# Minibinder variants against the acetolactate synthase small subunit

The starting design is a 73-residue minibinder that sits with its first helix and third strand against the small (regulatory) subunit of acetolactate synthase from Thermoproteota. All structures and outcomes here are computed rather than measured, with each effect judged by comparing predicted interfaces.

Target sequence, possibly a single domain: MRFTEIVKVDSKGRVTIPLVVREALNVIEGMNLILIADTDRREIILTPLPGGGENLYELRIEFKDVPGALARISSKLAELDVDQVATQCTTVKRGENAECIIIIDLSKSTRSIDEIKSELSAMEDVHFVQIKQLQHR

Starting binder: RIILIIMTFYDEDGNRIQIIKRVRVDPNDPKAVRQTPIEGMEAFERTKEALSEQDGPEGSWILTIPNIPEPGD

In silico complex, binder last:
């Protein structure tokens, strides 16, 4: 089902998610959402976030966009017992550089952040890896 | 649990194409929870290749994989 609503940003930068949308998506008070903004397209995506967020980190990874690269990154995360909660990947040109921002849950991993960063950085075609804890706002 | 695989494609002219796949997974099955993003990224790569064969202009791609609670959970 698709909803279309006009919403207004107030003086504090807030918007209200309409009740009909909250009911349809089971969005309740206290629920965490991940906000993903694309400044080039002037778009904002809000997605549900399971849990309280204490083991959630933002992984920023840049890599050469060759066939299989995204799947290999995802498989490496699974191998390290790292769950992907929300993913946004963008590319500019075919066969060139790509960037993903992946919200990862480390609650089930026995690996440290440094170990995860090391494993990803060692992958062929990966140029940049950054992991930082998500800020609750 | 529903995992959405949302593929958003912007061409050089700013036209938007969006493909949404819905996958139902058992939230207590860690194999399914981890495999679904892998399959989503494989589908994303296949879709990029298919659209590239249409002589389209350069564009940007967004892959979003949210986890959505089902009604009544």
């Amino acid at each position: 089902m698709r909803f279309t609503e006009i919403v207004k940003v107030d003086s504090k930068g807030r918007v209200t998610i309409p009740l009909v949308v909250r009911e349809a998506l089971n969005v309740i008070e206290g629920m965490n959402l991940i906000l993903i903004a694309d400044t080039d397209r002037r778009e904002i995506i809000l997605t549900p976030l399971p849990g309280g967020g204490e083991n959630l980190y933002e992984l920023r990874i840049e890599f050469k966009d060759v066939p299989g690269a995204l799947a290999r990154i995802s498989s490496k995360l699974a191998e390290l017992d790292v769950d992907q909660v929300a993913t946004q990947c963008t590319t500019v040109k075919r066969g060139e550089n790509a960037e993903c921002i992946i919200i990862i849950d480390l609650s089930k991993s026995t690996r440290s952040i440094d170990e995860i960063k090391s494993e990803l950085s060692a992958m062929e075609d990966v140029h940049f890896v950054q992991i930082k804890q998500l800020q609750h706002r | 649990r529903i995992i959405l695989i949302i593929m958003t494609f912007y061409d050089e002219d700013g036209n938007r194409i969006q493909i949404i796949k819905r996958v139902r997974v058992d939230p207590n099955d860690p194999k399914a929870v981890r495999q679904t993003p892998i399959e989503g990224m494989e589908a994303f790569e296949r879709t990029k290749e298919a659209l590239s064969e249409q002589d389209g202009p350069e564009g940007s791609w967004i892959l979003t994989i949210p986890n959505i609670p089902e009604p009544g959970d």

Along the binder's helix, R34 forms salt bridges with target D81 and D83, I38 rests on target S74 and S75, and M41 and F44 cover target L70. Binder E45 hydrogen bonds to the backbone of target G68, A69 and L70, while binder K48 pairs with target D65. On the binder's third strand, L63 makes a backbone hydrogen bond with target C89. Each variant is compared with the parent sequence, meaning the best design up to that point.

1. E58D/D73K is predicted to weaken binding. Both positions lie in binder loops, and neither has a steady contact with the target in the parent. The variant cannot be placed on the target with confidence, and the contacts do not explain the loss. The parent sequence is kept.

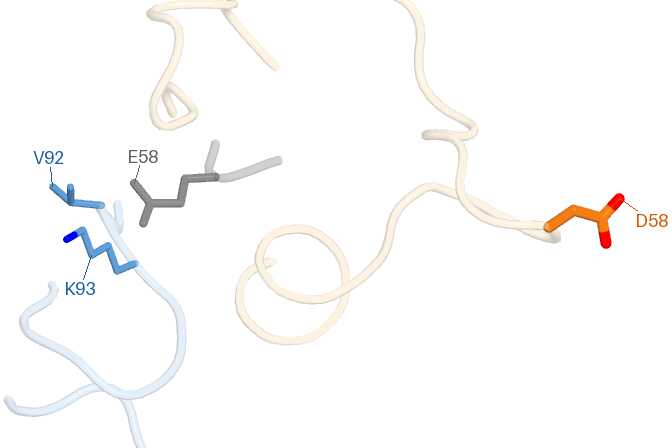
E58D laid onto the parent's pose near target V92 and K93, with the old side chain gray, the new one orange and target residues blue. Only one of the repeated predictions is pictured each time, with dashes for its possible hydrogen bonds; the description keeps to bonds found in a majority of the models.

2. With D11P/E70R, the binder is predicted to bind more weakly, and the pair is dropped. D11, in the binder's first strand, has no consistent target partner, and loop residue E70 only grazes target N26. No reliable pose emerges. Proline removes a backbone NH and may disturb the strand, but its effect cannot be separated from the charge reversal.

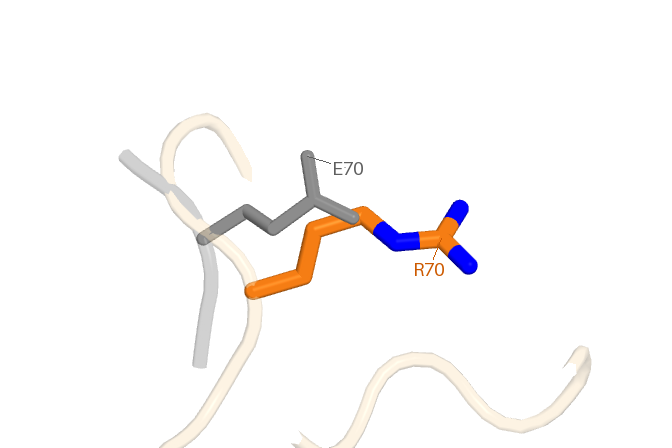
E70R, with no target residue close enough to be drawn.

3. S52E/T64E is predicted to bind more weakly and is not kept. In the parent, helix residue S52 hydrogen bonds to target R94, and strand residue T64 lightly touches target I45 and T87. Glutamate might seem a natural partner for arginine, but the variant's placement is too uncertain to show such a pairing. Either larger, charged side chain could be responsible.

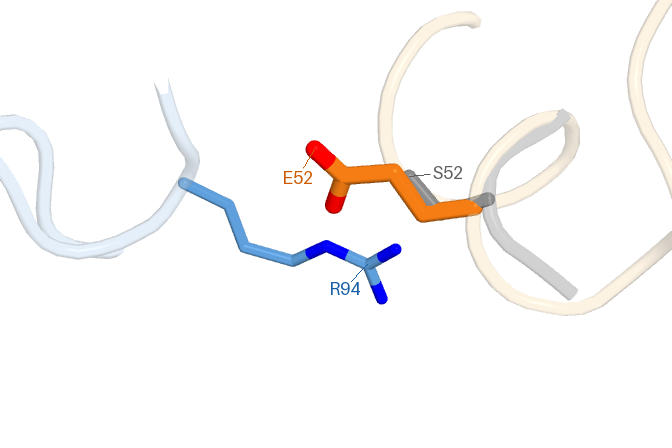
S52E beside target R94.

4. K48D weakens predicted binding, so the parent stands. The lysine on the binder's helix forms a salt bridge with target D65. Aspartate removes that attraction and would bring like charges together, a likely cost in this parent, although there is no dependable pose to confirm it.

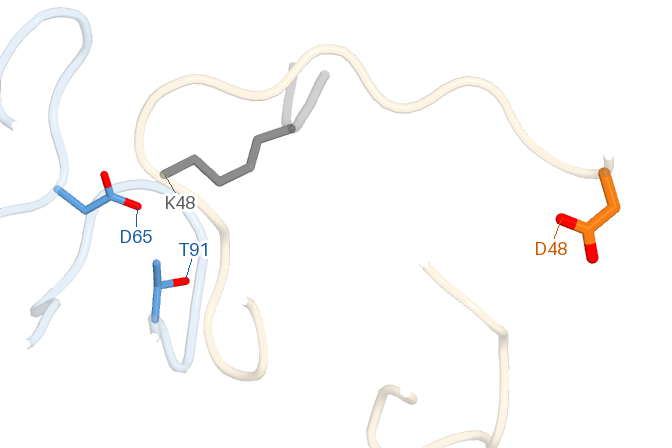
K48D laid onto the parent's pose, with target D65 and T91.

5. The F44Y variant is predicted to bind more weakly and is set aside. Binder F44 lies against target L70, a nonpolar contact between helices. Tyrosine adds only a hydroxyl, yet the complex is no longer modelled with confidence. Burying a polar group without a partner is one plausible cause.

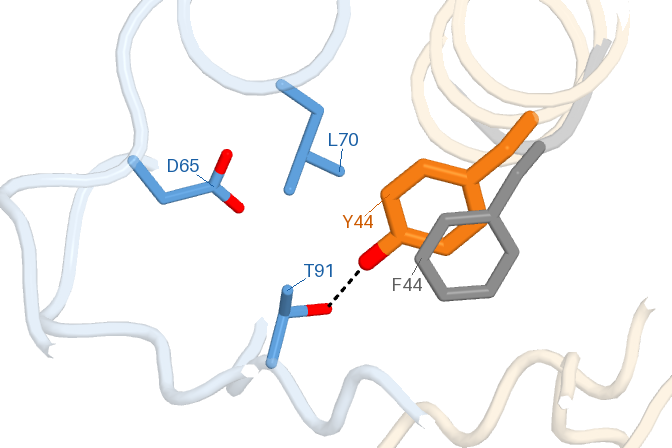
F44Y with target D65, L70 and T91.

6. E45S/W61T is predicted to weaken binding, and neither mutation is retained. Binder E45 reaches the backbone of target G68, A69 and L70 at the start of a helix, where exposed NH groups suit a carboxylate. Binder W61 only brushes target C89, T90 and T91. The shorter replacements may fail to reach these surfaces, but the variant has no trustworthy pose.

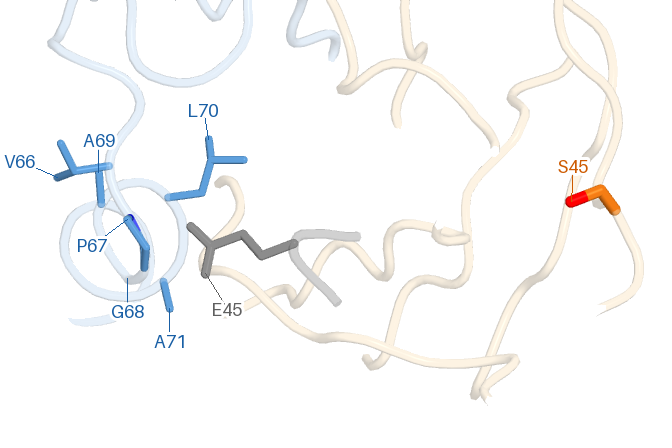
E45S laid onto the parent's pose, with target V66 through A71.

7. D55L is predicted to bind far more tightly and becomes the parent sequence. Neither residue at this binder helix position makes a steady target contact, so direct contacts do not explain the gain. Elsewhere, binder W61 now lies against target D65 and hydrogen bonds to it, and binder E45 adds a bond to the backbone of target A71. Binder Y10 and I38 lose contact with target R41 and S75, respectively. Leucine favors helices more than aspartate does and may help settle the neighboring structure.

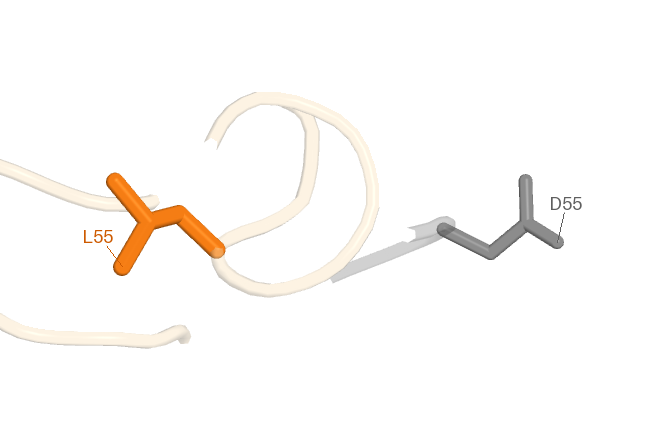
D55L, with the old binder laid onto the new pose and no target residue close enough to be drawn.

8. R1M/P37I is predicted to strengthen binding, and both mutations are carried forward. Their partners stay the same: binder position 1 skims target P50, and position 37 rests on target Q84. Binder P30, I38 and M41 gain contacts with target K108, S75 and A71, respectively, while M41 leaves target T87 and binder E45 loses its bond to target A71. Removing a proline may let the helix seat better, though neither mutation is tested alone.

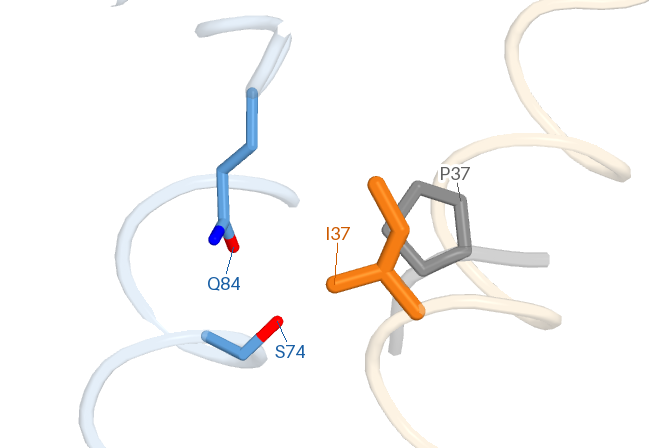
P37I with target S74 and Q84.

9. M41T/E45D leaves predicted binding about the same, and the parent is unchanged. Binder T41 still touches target L70 and A71, as methionine does. Binder D45 keeps the hydrogen bond to the backbone of target G68 but loses those to A69 and L70. Both helix positions appear to tolerate these shorter side chains.

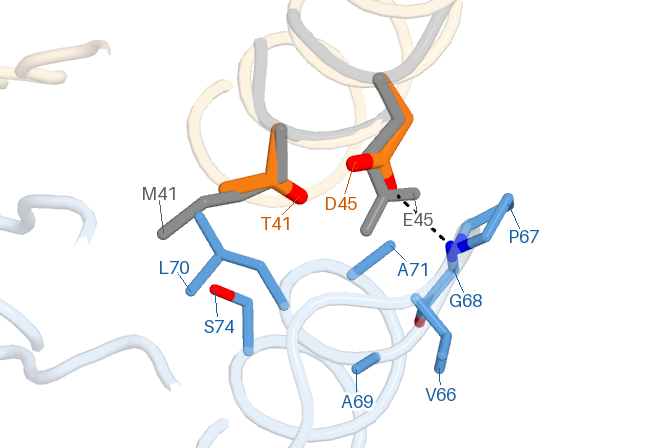
M41T and E45D with target V66 through A71 and S74.

10. M41R is predicted to bind far more weakly and is discarded. Binder M41 sits on the nonpolar target residues L70 and A71. The arginine still touches L70 and hydrogen bonds to target S74, Q84 and T87, but binder P30 and I62 lose contact with target K108 and Q88. The new bonds probably do not repay the cost of fitting a long, charged side chain into this patch.

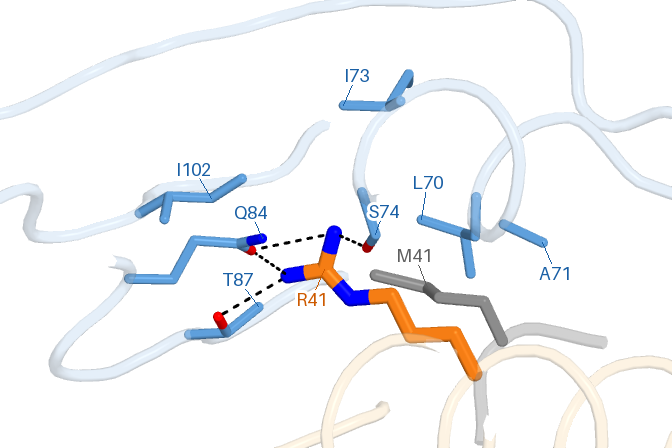
M41R among target L70, A71, S74, Q84 and T87.

11. For W61H/P71Y, the prediction is weaker binding, so the parent is retained. Binder W61 spreads across target C89, T90, T91 and A98 and hydrogen bonds to target D65. Histidine keeps the backbone pairing with T91, adds a hydrogen bond to it and touches target R94, but gives up the broad packing and the D65 bond. Binder position 71 meets target N26 either way, which makes the smaller ring at 61 the likelier, though unproven, cause.

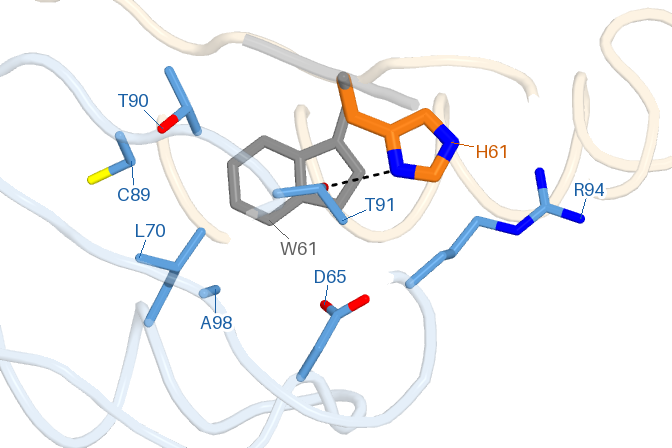
W61H with target D65, C89, T90, T91, R94 and A98.

12. K21E/P30S is predicted to bind about as tightly as the parent and is not adopted. Position 21, in the binder's second strand, has no steady target contact with either charge. At binder position 30, serine replaces proline's packing against target K108 with a hydrogen bond, apparently an even exchange.

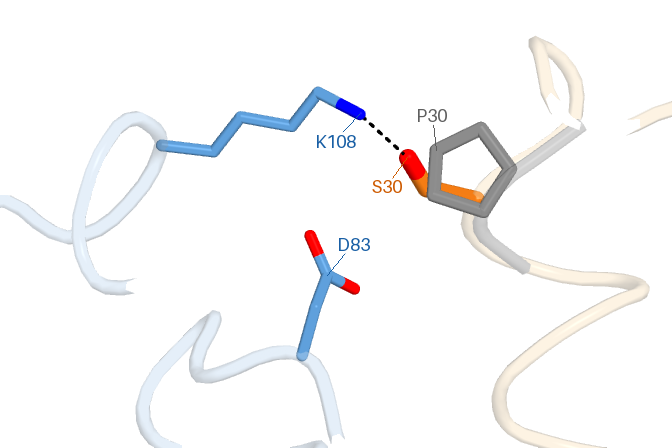
P30S with target D83 and K108.

13. E45D alone makes little difference to predicted binding, and E45 stays. The binder's aspartate touches target P67 and bonds to the backbone of target G68, without glutamate's bonds to A69 and L70. As in variant 9, a carboxylate at the start of this target helix seems to matter more than its exact reach.

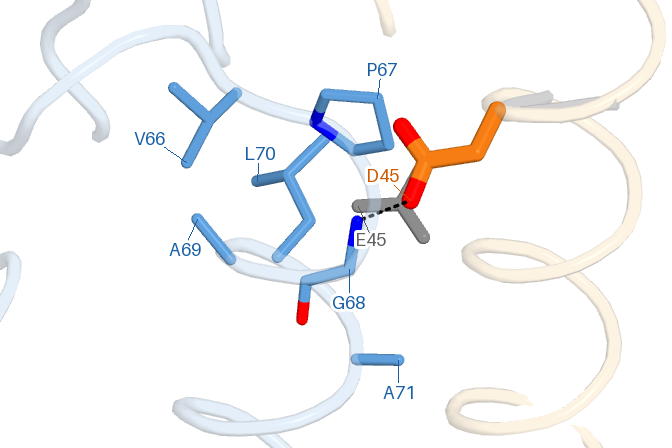
E45D with target V66 through A71.

14. Predicted binding is essentially unchanged by I62T, which is not carried forward. On the binder's third strand, isoleucine lies against target R41 and Q88, whereas threonine contacts target T90. Both are β-branched and suit a strand, which may be why the swap is tolerated.

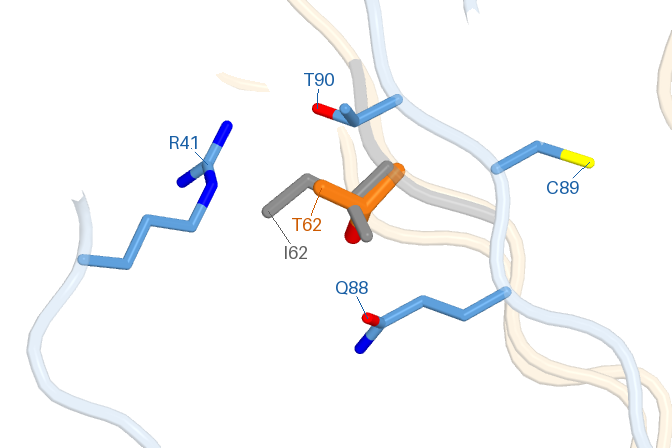
I62T with target R41, Q88, C89 and T90.

15. I38S/P57Y is predicted to weaken binding greatly, and the parent stands. Binder I38 covers target S74 and S75, while binder loop residue P57 barely reaches target R94. The variant has no convincing placement. Serine may leave a gap between the helices, or losing proline may loosen the loop, and this pair cannot distinguish the two.

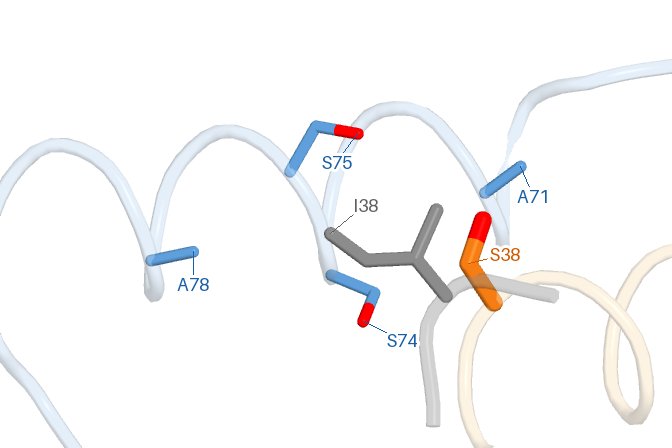
I38S with target A71, S74, S75 and A78.

16. The W61Y/I62W variant is predicted to bind more weakly and is dropped. Binder Y61 keeps the hydrogen bond to target D65 and the backbone pairing with target T91, but loses tryptophan's packing on target C89 and A98. Binder W62 adds target D38 and T90 to the contacts made by isoleucine. Together with variant 11, this suggests a preference for the full tryptophan ring at 61, although extra bulk at 62 could also contribute.

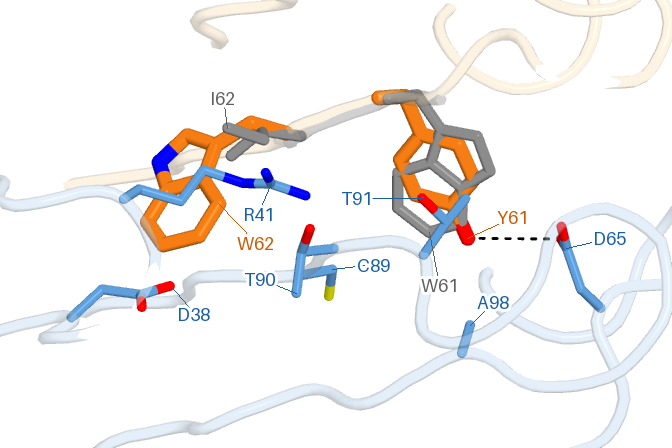
W61Y and I62W with target D38, R41, D65, C89, T90, T91 and A98.

17. S60H/P69I has no appreciable effect on predicted binding, so the parent is kept. Binder H60 rests on target T91, which serine only grazes, and binder position 69 trades target P48 for P50. The added and shifted contacts seem to bring no net benefit.

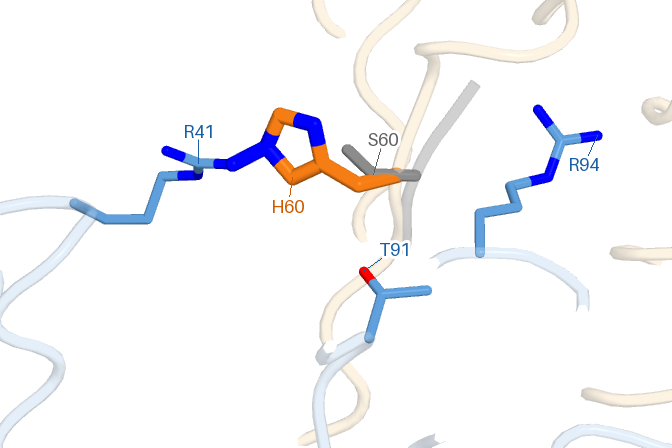
S60H with target R41, T91 and R94.

18. K48D/P66L is predicted to bind more tightly, and both mutations are adopted. Binder D48 loses lysine's salt bridge to target D65 and sits near that like charge, but pairs with target R94 instead. Binder L66 keeps proline's contact with target T47 and extends to target A86. In addition, binder L55 meets target R94, binder E58 forms a salt bridge with target K93, and binder E45 regains its bond to target A71. K48D alone weakens predicted binding in variant 4, so either P66L outweighs its cost or the changed parent accommodates it better.

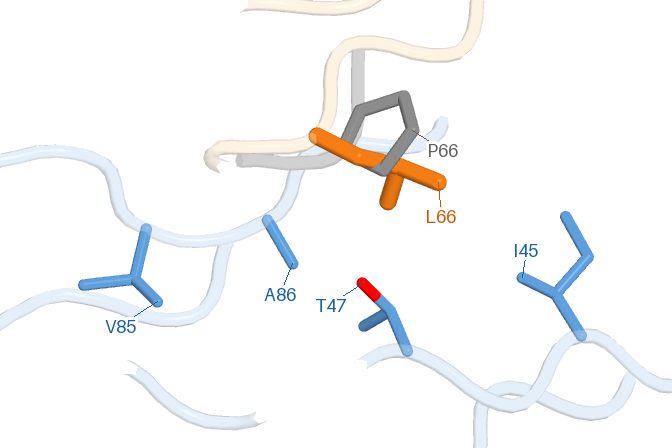
P66L with target I45, T47, V85 and A86.

Variant 18 is the best design overall. It carries R1M/P37I/K48D/D55L/P66L, has a confidently modelled interface and is predicted to bind far more tightly than the starting design.

Final binder: MIILIIMTFYDEDGNRIQIIKRVRVDPNDPKAVRQTIIEGMEAFERTDEALSEQLGPEGSWILTILNIPEPGD

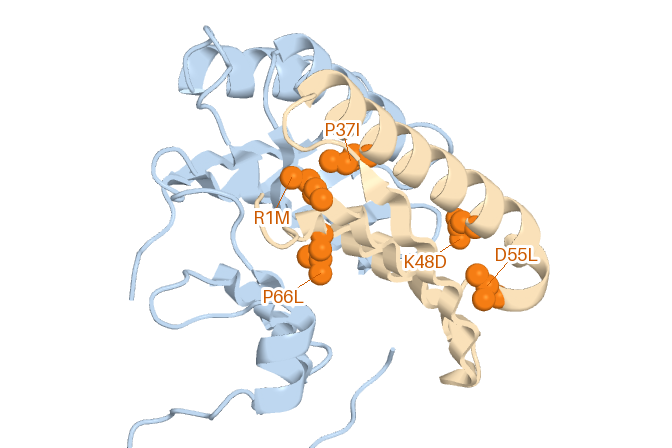
The whole final complex, with the target pale blue, the binder pale orange and the side chains that differ from the start as orange spheres.

The predictions favor a binder that lays a helix along the target surface from L70 to A78 and pairs a strand with the backbone of target V85, T87, C89 and T91. On that helix, the favored design has nonpolar side chains at 37, 38 and 44, methionine at 41 (threonine is tolerated), and arginine at 34 facing target D81 and D83. Either acidic residue at binder position 45 suits the backbone around target G68. Leucine is strongly preferred to aspartate at binder position 55, probably for structural reasons, while the choice of charge at 48 appears to depend on context, with target D65 and R94 both nearby.

On the binder's strand, the predictions favor tryptophan at 61, reaching from target D65 to C89 and A98. They accept isoleucine or threonine at 62, and favor leucine at 66 when it accompanies D48. They argue against arginine at 41 and tyrosine at 44 and, less certainly because the mutations come in pairs, against serine at 38 or 45 and smaller side chains at 61.